# An antibody Fv on the helical face of UPF0102 protein CAAU_1667

The surface that this antibody Fv covers on the bacterial UPF0102 protein CAAU_1667 centres on a helix near the amino terminus, where charged side chains mingle with aromatic and aliphatic ones. The strand after that helix forms one flank of the site, and a loop near the carboxyl terminus forms the other.

Target sequence: MFNKKKLGYLGEEIASRYLINKGYLIIQKNFRTKFGEIDIIARDGRYLVFVEVKLRKSLNLGYPREAVDYYKQQRIRNLANLYLAKKRIKDAFIRFDVVEIMLDENENVKSIYLIQNAFE

Starting Fv: VH: QVQLVQSGAEVKKPGSSVKVSCKASGGTSSIALVHWVRQAPGQGLEWMGGIITNLNIADYNQRFKGRVTITADESTSTAYMELSSLRSEDTAVYYCARTDFPLSSETLDDYWGQGTLVTVSS VL: DIVMTQTPLSLSVTPGQPASISCRSSQSLGLDSDYIYLHWYLQKPGQSPQLLIYFASNRASGVPDRFSGSGSGTDFTLKISRVEAEDVGVYYCMQEYQSPYTFGQGTKLEIK

Folding the sequences together gives this model.
């Protein structure tokens, strides 16, 4: 049985380092409210980016696009608006990215896919 | 259960480089976060950088201004930290610390190497 | 960089008595959540550091239950309910929230 807290931590660490190597500046991890959470908040050039991290085992053959459904997207948009209000940010270019991490059956990373501008 | 064995102490001249190894045994099949932390004599702990071993994705403390390179060799379960352009202020004990992710474990644990003393003197 | 400030820097305790060490960060390390990226380490004399508490309040494997951690935001506390001789060493808090990761200055615990 996987520990969900440990799995979330692993996904965030992998994704954070991957994004840094792609030139992102990590602003904040695990922005949590009573309404939900955003895994990573980062800057990519002029963009303020809200990142969803998906950590999957390849045993289940799932696809990344199916992991962020319409209701999850709307929640992330609402949380992004709360972040902007809390930080009093008015003039930002906003983007929503997804990092998908696939593990093989031996818990090695099989693939990492960064989907920039995954939804609006 | 996991043991980390670091390479031996070194005496170096200013301007030279040092490469410290950190070999893991006992739990090497999973993704690991390896951090490098140094401790100057009589001082506290300073994070130098870290790497995700399976991916060779590293992050660095910019205080070192690109003098640090951290790598990992999955086939030997060994991580490396190389510090270049050595200065007398770099005299310290250098530690590696490893967090394995055996996803069946409920706790988050780390393992530390024994430390490697690097002495920089003219 | 996030500055981690520990108080006291030195603590002398009679065996069997409690001890408390404070750690303050220069900025929030997160809201109340499972992932408050604040850890506590003990470095016993002549040894490498060892993890005591992760995510502010969770004990690492093999850590006695007399050790407990608490706090969120910028203020964190490590408590030892009854100090024993084997607890001697330097205690460090460490944040893993924002790179570069940073440690507090350390708190040396001694037995009276």
């Amino acid at each position: 049985m996987f520990n969900k807290k440990k799995l979330g931590y692993l996904g965030e660490e992998i994704a954070s380092r991957y994004l840094i190597n792609k030139g992102y500046l990590i602003i904040q991890k695990n922005f949590r409210t009573k309404f939900g959470e955003i895994d990573i908040i980062a800057r990519d050039g002029r963009y303020l980016v809200f990142v969803e991290v998906k950590l999957r085992k390849s045993l289940n053959l799932g696809y990344p696009r199916e992991a962020v459904d319409y209701y999850k997207q709307q929640r992330i948009r609402n949380l992004a608006n709360l972040y902007l209000a809390k930080k009093r940010i008015k003039d930002a270019f906003i983007r929503f990215d997804v990092v998908e991490i696939m593990l093989d059956e031996n818990e090695n990373v099989k693939s990492i896919y960064l989907i920039q501008n995954a939804f609006e | 259960q996991v043991q980390l064995v670091q390479s031996g102490a070194e005496v170096k001249k200013p301007g030279s480089s040092v490469k410290v190894s950190c070999k893991a045994s006992g739990g090497t099949s999973s993704i690991a976060l390896v951090h490098w932390v140094r401790q100057a004599p009589g001082q506290g702990l300073e994070w130098m950088g870290g790497i995700i071993t399976n991916l060779n994705i590293a992050d660095y403390n910019q205080r070192f201004k690109g003098r640090v390179t951290i790598t990992a060799d999955e086939s030997t379960s060994t991580a490396y930290m190389e510090l270049s352009s050595l200065r007398s202020e770099d005299t310290a004990v250098y530690y590696c610390a490893r967090t394995d992710f055996p996803l069946s474990s409920e706790t988050l644990d780390d393992y530390w190497g024994q430390g490697t003393l690097v002495t920089v003197s003219s | 960089d996030i500055v981690m400030t520990q108080t006291p820097l030195s603590l002398s305790v009679t065996p069997g008595q409690p001890a408390s060490i404070s750690c303050r960060s220069s900025q929030s390390l997160g809201l109340d959540s499972d992932y408050i990226y604040l850890h506590w380490y003990l470095q016993k004399p002549g040894q490498s550091p060892q993890l005591l508490i992760y995510f502010a309040s969770n004990r690492a494997s093999g850590v006695p239950d007399r050790f407990s951690g608490s706090g969120s935001g910028t203020d964190f506390t490590l408590k030892i309910s009854r100090v024993e001789a084997e607890d001697v060493g330097v205690y460090y808090c460490m944040q893993e929230y924002q790179s570069p990761y940073t440690f507090g200055q350390g708190t040396k615990l001694e037995i009276k």

All structures and binding effects described here are model predictions, not experimental findings. Binder residues carry H: for the heavy chain or L: for the light chain, and residues without a prefix belong to the target. Numbering is sequential along each chain.

In the starting complex, the heavy chain follows the helix from Lys6 to Asn21 and reaches the loop around Glu107. The light chain meets Lys5, Tyr9 and Glu12 on the helix and Gln28 and Lys29 on the strand. Each variant is made from, and compared with, the working design, meaning the best one so far.

## Along the helix

The first variant combines H:glycine 50 to tyrosine with L:aspartate 34 to glutamine. The prediction is much weaker binding. Beforehand, the H:Gly50 backbone hydrogen-bonds to Arg17, and L:Asp34 lies against Lys5. The variant cannot be placed reliably, so its contacts are unknown. A ring may crowd the space that glycine leaves, or losing an acid beside a lysine may matter, but the two effects cannot be separated.

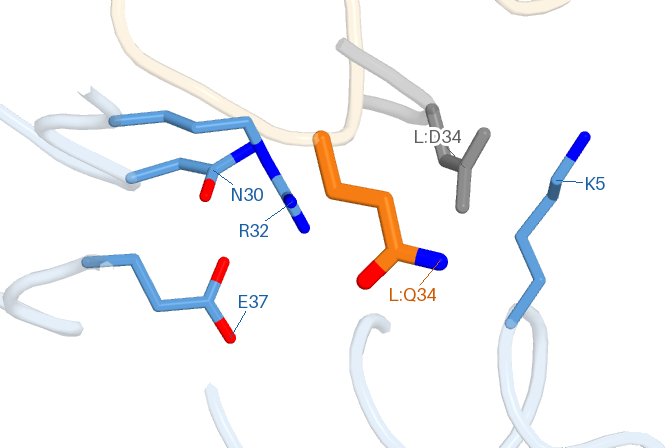
L:aspartate 34 to glutamine, overlaid on the earlier pose near Lys5, Asn30 and Arg32, with the old side chain gray, the new one orange and target residues blue. The close-ups each come from a single predicted structure, whose polar contacts are dashed; the description keeps to bonds found in a majority of the models.

Predicted affinity after H:glutamate 106 to serine is reduced. The glutamate, in CDR-H3, only grazes Asn3, and the serine variant has no dependable modelled position. So slight a contact does not explain the loss.

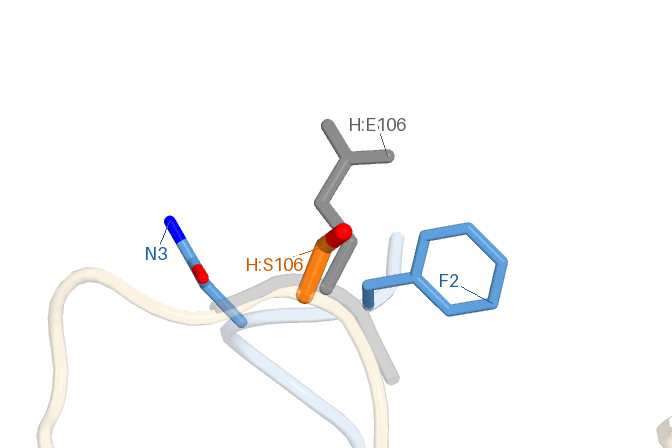
H:glutamate 106 to serine, beside Phe2 and Asn3.

With H:phenylalanine 101 to glutamine and H:leucine 103 to tyrosine, the computed affinity falls. H:Phe101 normally rests on Lys6, Tyr9 and Leu10, and H:Leu103 on Phe2, Leu7 and Glu107. Both changes bring polar groups to a largely nonpolar patch, a plausible cost, although the new pose is uncertain and neither change can be blamed alone.

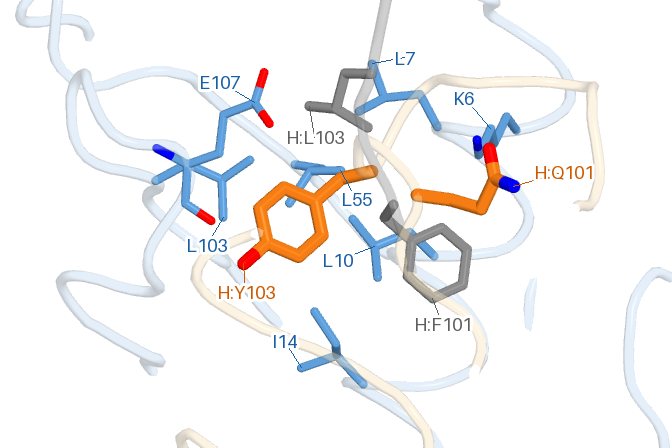
H:phenylalanine 101 to glutamine and H:leucine 103 to tyrosine, overlaid on the earlier pose near Lys6, Leu7, Leu10 and Glu107.

For H:isoleucine 57 to leucine, the prediction is stronger binding, and this variant becomes the working design. Leucine keeps this CDR-H2 position against Arg17 and Tyr18 and also reaches Asn21. Nearby, H:Leu55 gains contact with Ile14 and H:Asp59 with Arg17, while H:Leu33 leaves Tyr9. The two isomers are equal in size, so moving the branch away from the backbone probably lets the loop settle more closely on the helix.

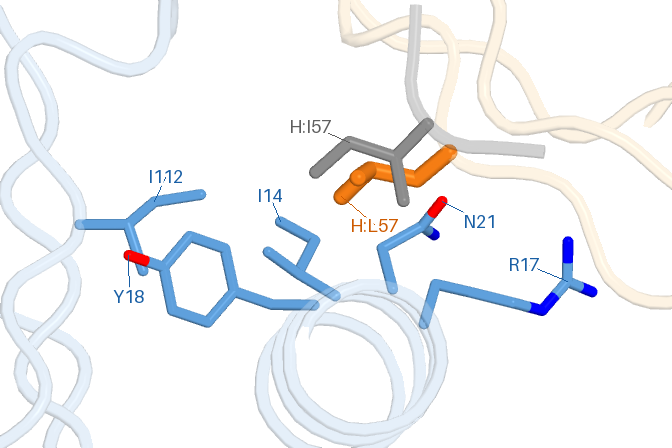
H:isoleucine 57 to leucine, among Ile14, Arg17, Tyr18 and Asn21.

Modelled affinity after L:asparagine 58 to aspartate and L:glutamate 96 to aspartate is improved, and both changes are carried forward. In CDR-L2, L:Asn58 has no steady partner, whereas L:Asp58 forms a salt bridge with Lys5. In CDR-L3, the shorter acid keeps the hydrogen bond to Tyr9 and the backbone bond to Lys29, and remains near the like charge of Glu13. Elsewhere, H:Glu106 gains a backbone bond to Asn3 and L:Tyr35 meets Tyr9, while L:Asp32 loses its salt bridge with Arg32. The new charge pair is an attractive explanation, but it is not tested alone.

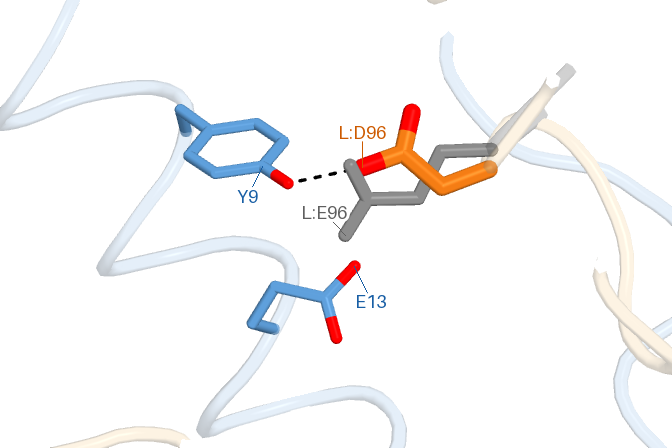
L:glutamate 96 to aspartate, beside Tyr9 and Glu13.

## Around the rim of the site

With H:glutamate 106 to phenylalanine, the predicted affinity stays about where it was. The backbone hydrogen bond to Asn3 gives way to glancing contact with Asn3 and Lys6, and H:Leu57 loses its backbone bond to Arg17. Since an uncharged ring is tolerated, lost charge alone is unlikely to explain the earlier serine result. The working design keeps glutamate.

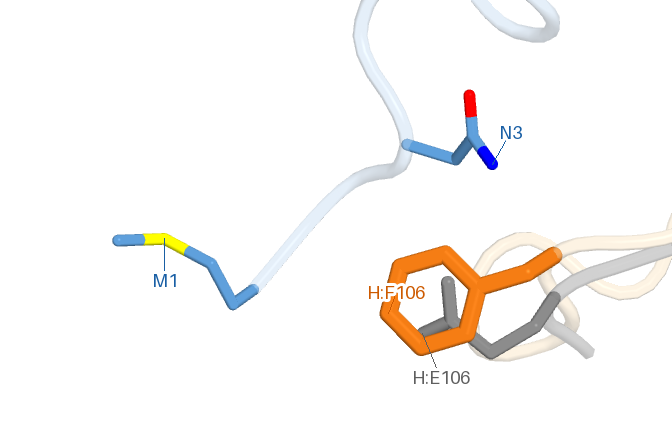
H:glutamate 106 to phenylalanine, near Met1 and Asn3.

The next variant takes H:isoleucine 31 to valine. The prediction is no appreciable effect, and isoleucine stays. In CDR-H1 it sits against Leu10 and Val109, while the smaller valine merely brushes these residues and their neighbours. Light-chain hydrogen bonds to Arg32 and Gln28 also lapse. A snug fit here seems dispensable.

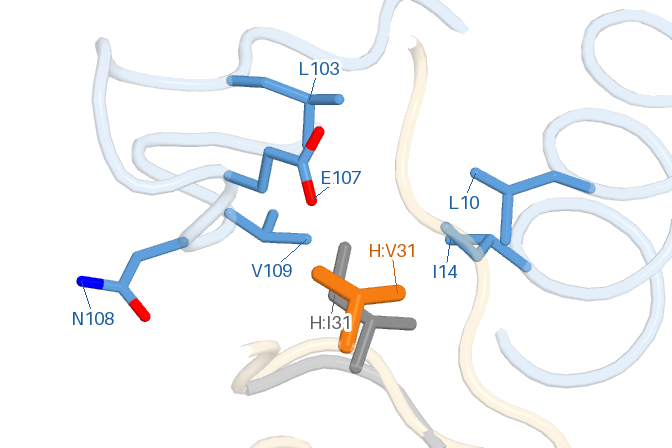
H:isoleucine 31 to valine, with Leu10, Ile14, Glu107 and Val109.

Computed affinity after L:serine 33 to aspartate is essentially unchanged. The CDR-L1 serine hardly reaches Asn30 and Arg32, whereas aspartate forms a salt bridge with Arg32. L:Asp34 gains contacts with both target residues, but L:Asp32 loses its backbone bond to Arg32. An ion pair at the rim may do little more than repay the cost of shedding water. The change is not retained.

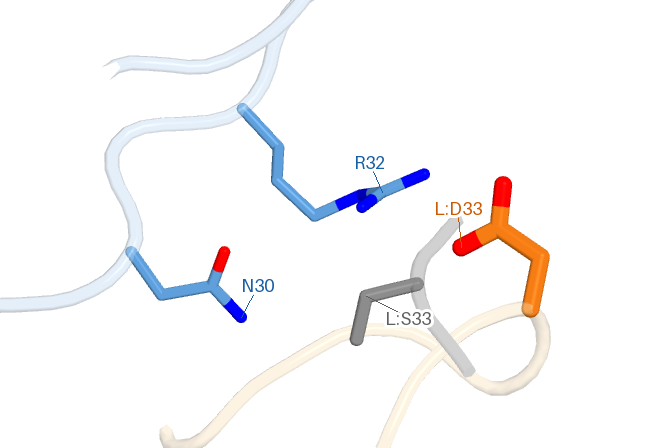
L:serine 33 to aspartate, beside Asn30 and Arg32.

With H:leucine 103 to phenylalanine, the modelled affinity holds level, and leucine remains. The ring keeps contact with Leu7 and Glu107, along with the backbone bond to Glu107, and trades Phe2 for Leu10 and the target's own Leu103. This patch appears to accept either hydrophobic shape.

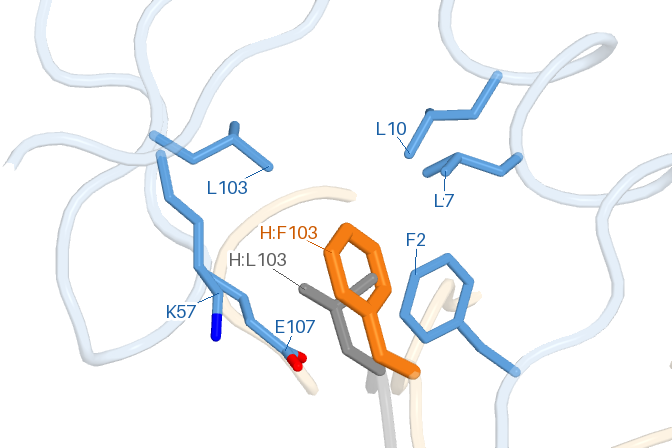
H:leucine 103 to phenylalanine, among the target's Phe2, Leu7, Leu10, Leu103 and Glu107.

For H:alanine 58 to proline, the prediction is much the same binding, so alanine is kept. Both residues hydrogen-bond to Asn21 through the backbone, which may be why the side chain matters little. H:Ser30 gains a bond to the Asn108 backbone, while the backbone bonds from H:Gly50 to Arg17 and from L:Asp32 to Arg32 disappear.

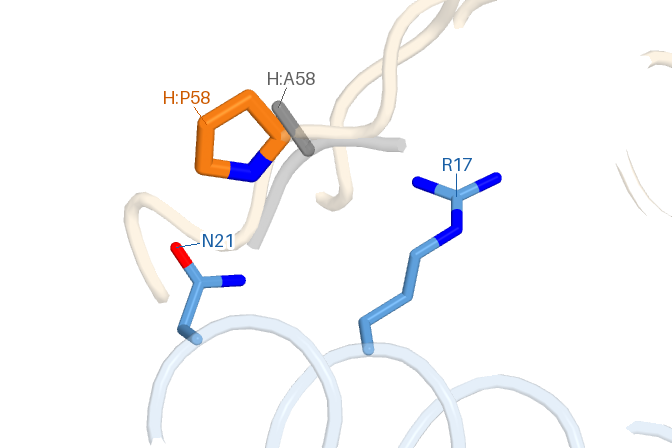
H:alanine 58 to proline, next to Arg17 and Asn21.

Expected affinity after L:aspartate 32 to glycine and L:serine 33 to tyrosine is about the same, and neither change is adopted. Glycine gives up the backbone bond to Arg32 and finds no lasting partner. Tyrosine skims Lys5 and Arg32, much as serine skims Asn30 and Arg32. This stretch of CDR-L1 seems only loosely engaged.

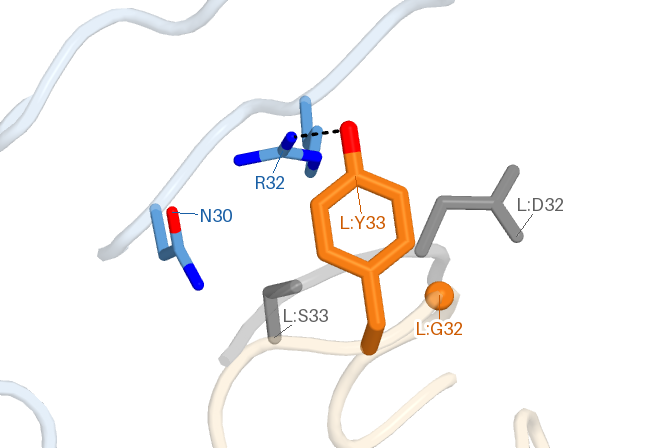
L:aspartate 32 to glycine and L:serine 33 to tyrosine, near Asn30 and Arg32.

With H:serine 105 to aspartate and L:tyrosine 97 to histidine, the predicted affinity scarcely moves. H:Ser105 has a backbone bond to Lys6, whereas the aspartate only brushes Asn3. Histidine still lies on Gln28 and bonds to the Lys29 backbone, but lacks tyrosine's hydrogen bond to Gln28 and its packing against Lys29. The lost contacts may be minor, or the changes may offset each other. Neither is kept.

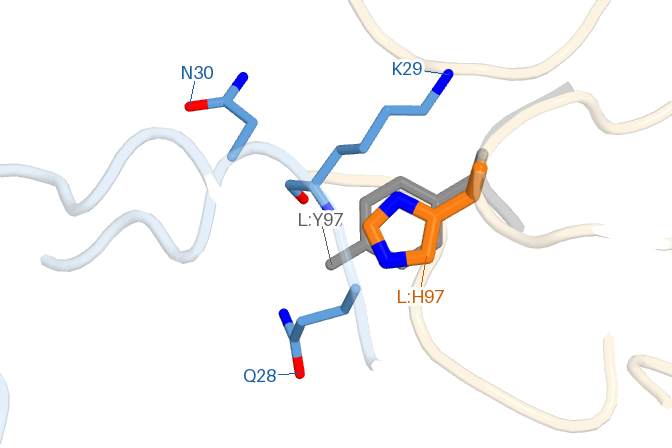
L:tyrosine 97 to histidine, beside Gln28, Lys29 and Asn30.

Another variant pairs L:aspartate 32 to tryptophan with L:aspartate 58 to glutamate. The prediction is similar binding, and the working design stands. Tryptophan preserves the backbone bond to Arg32 and adds packing against that residue, while glutamate maintains the salt bridge with Lys5. The flexible lysine can apparently pair with an acid of either length.

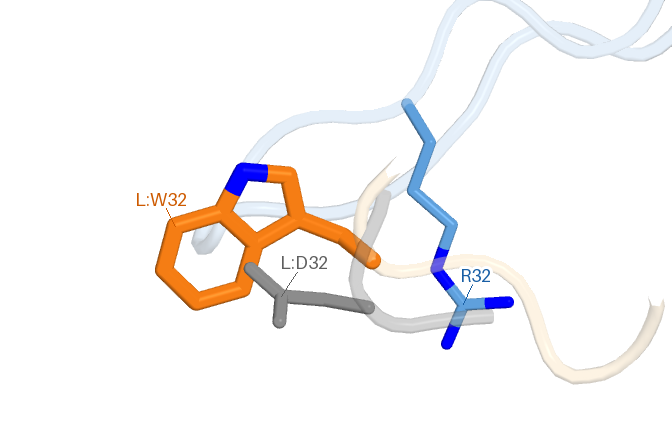
L:aspartate 32 to tryptophan, next to Arg32.

Computed affinity after H:alanine 58 to glutamine is effectively unaltered, and alanine again stays. As with proline, the backbone bond to Asn21 survives, H:Ser30 gains its bond to Asn108 and L:Asp32 loses its bond to Arg32. L:Tyr35 also slips off Gly8 and Tyr9. Three very different side chains fare alike, which supports a mainly backbone role for this position.

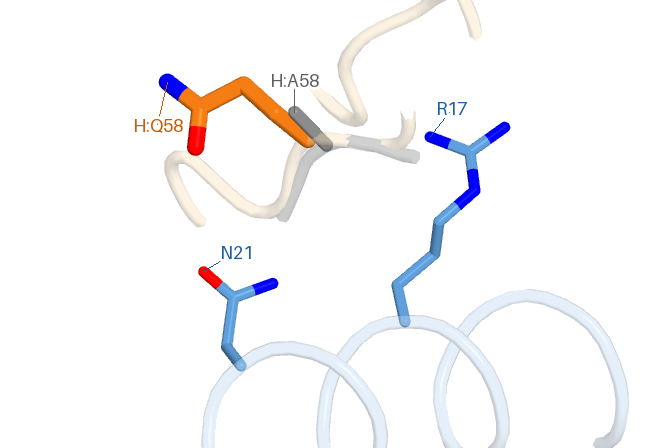
H:alanine 58 to glutamine, with Arg17 and Asn21.

## Across the helix and its neighbouring strand

With H:leucine 57 to glutamate and L:tyrosine 37 to serine, the modelled affinity falls sharply. L:Tyr37 spans Tyr9, Lys29 and Asn30 and hydrogen-bonds to Glu12, whereas serine makes no stable contact. H:Glu57 still lies along Arg17 and Asn21 and adds hydrogen bonds to Asn21 and the Tyr18 backbone, but loses leucine's packing against Tyr18 and its backbone bond to Arg17. The new polar bonds probably cannot repay the lost packing, though each change's share is unknown. Both are set aside.

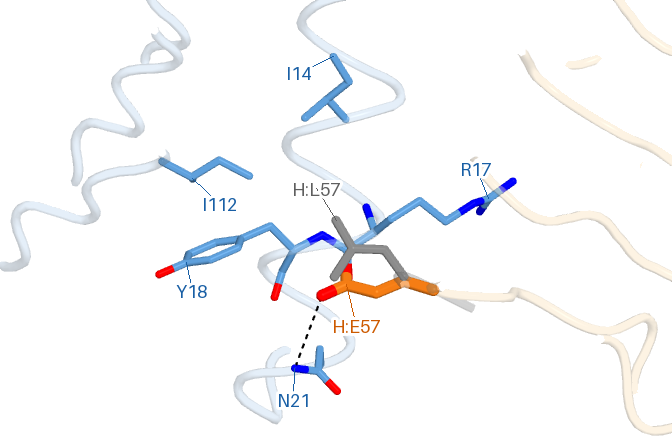
H:leucine 57 to glutamate, among Ile14, Arg17, Tyr18 and Asn21.

For L:phenylalanine 55 to leucine together with L:tyrosine 97 to tryptophan, the prediction is weaker binding, and the pair is dropped. Leucine meets Lys5 and Tyr9 as phenylalanine does. Tryptophan stays against Gln28 and Lys29 but loses the hydrogen bonds to both. H:Leu55 also parts from Ile14, and L:Tyr35 trades Tyr9 for Asn30. The cost could lie in the missing L:Phe55 ring or in the lost bond to the Lys29 backbone, which the tolerated histidine retains.

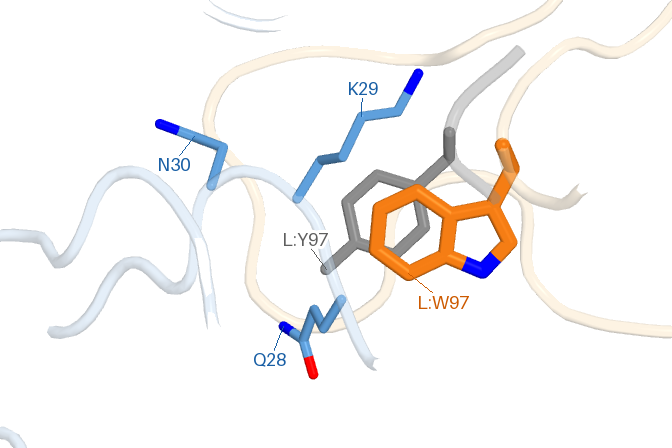
L:tyrosine 97 to tryptophan, beside Gln28, Lys29 and Asn30.

Predicted affinity after L:glutamine 98 to leucine is improved, and the change enters the working design. The CDR-L3 glutamine hydrogen-bonds to the Ile27 backbone, whereas leucine nestles against Ile26 and Ile27. L:Tyr97 gains a backbone bond to Lys29 and loses its bond to Gln28, and the contacts of H:Glu106 with Asn3 and L:Tyr37 with Asn30 lapse. Covering the isoleucines is probably worth more than a hydrogen bond that water can also supply.

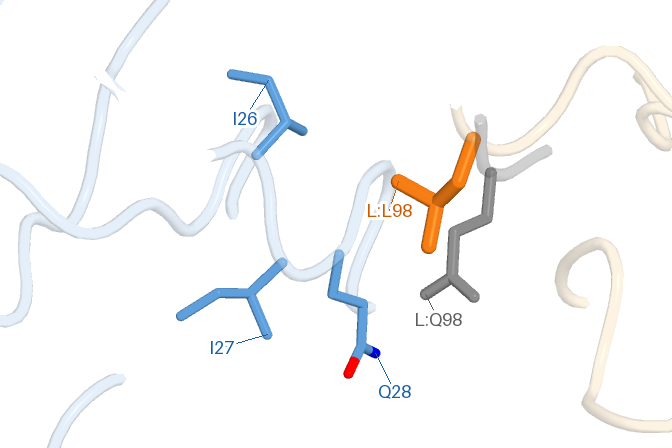
L:glutamine 98 to leucine, with Ile26, Ile27 and Gln28.

## The whole interface

The best design overall carries H:Leu57, L:Asp58, L:Asp96 and L:Leu98. It is predicted to bind far better than the starting Fv, and its interface is modelled with confidence.

Final Fv: VH: QVQLVQSGAEVKKPGSSVKVSCKASGGTSSIALVHWVRQAPGQGLEWMGGIITNLNLADYNQRFKGRVTITADESTSTAYMELSSLRSEDTAVYYCARTDFPLSSETLDDYWGQGTLVTVSS VL: DIVMTQTPLSLSVTPGQPASISCRSSQSLGLDSDYIYLHWYLQKPGQSPQLLIYFASDRASGVPDRFSGSGSGTDFTLKISRVEAEDVGVYYCMQDYLSPYTFGQGTKLEIK

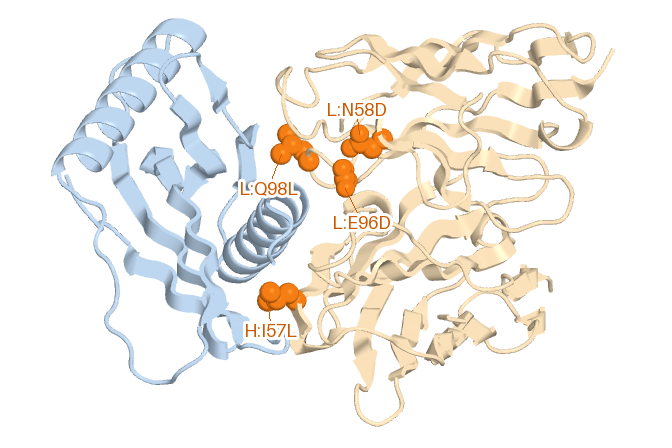
The final complex, with the target pale blue, the binder pale orange and the side chains that differ from the start as orange spheres.

The predictions favor a binder that lays well-fitted nonpolar side chains along both helix and strand. The clearest preferences, each shown by a single change, are H:Leu57 against Arg17 and Tyr18, and L:Leu98 against Ile26 and Ile27. Paired changes suggest keeping the aromatic rings of H:Phe101, L:Tyr37 and L:Phe55 around Tyr9. Leucine or phenylalanine serves at H:103, and L:97 appears suited to tyrosine or histidine, which can bond to the Lys29 backbone. The favored charge pattern is an acid at L:58 facing Lys5, together with aspartate at L:96 bonding to Tyr9.

The predictions leave considerable freedom at H:58, L:32 and L:33, and extra contacts with Arg32 bring no evident gain. They argue against serine at H:106 and, on the less certain evidence of paired changes, against bulk at H:50, loss of the acid at L:34, tryptophan at L:97, and small or polar replacements for the side chains that cover the helix.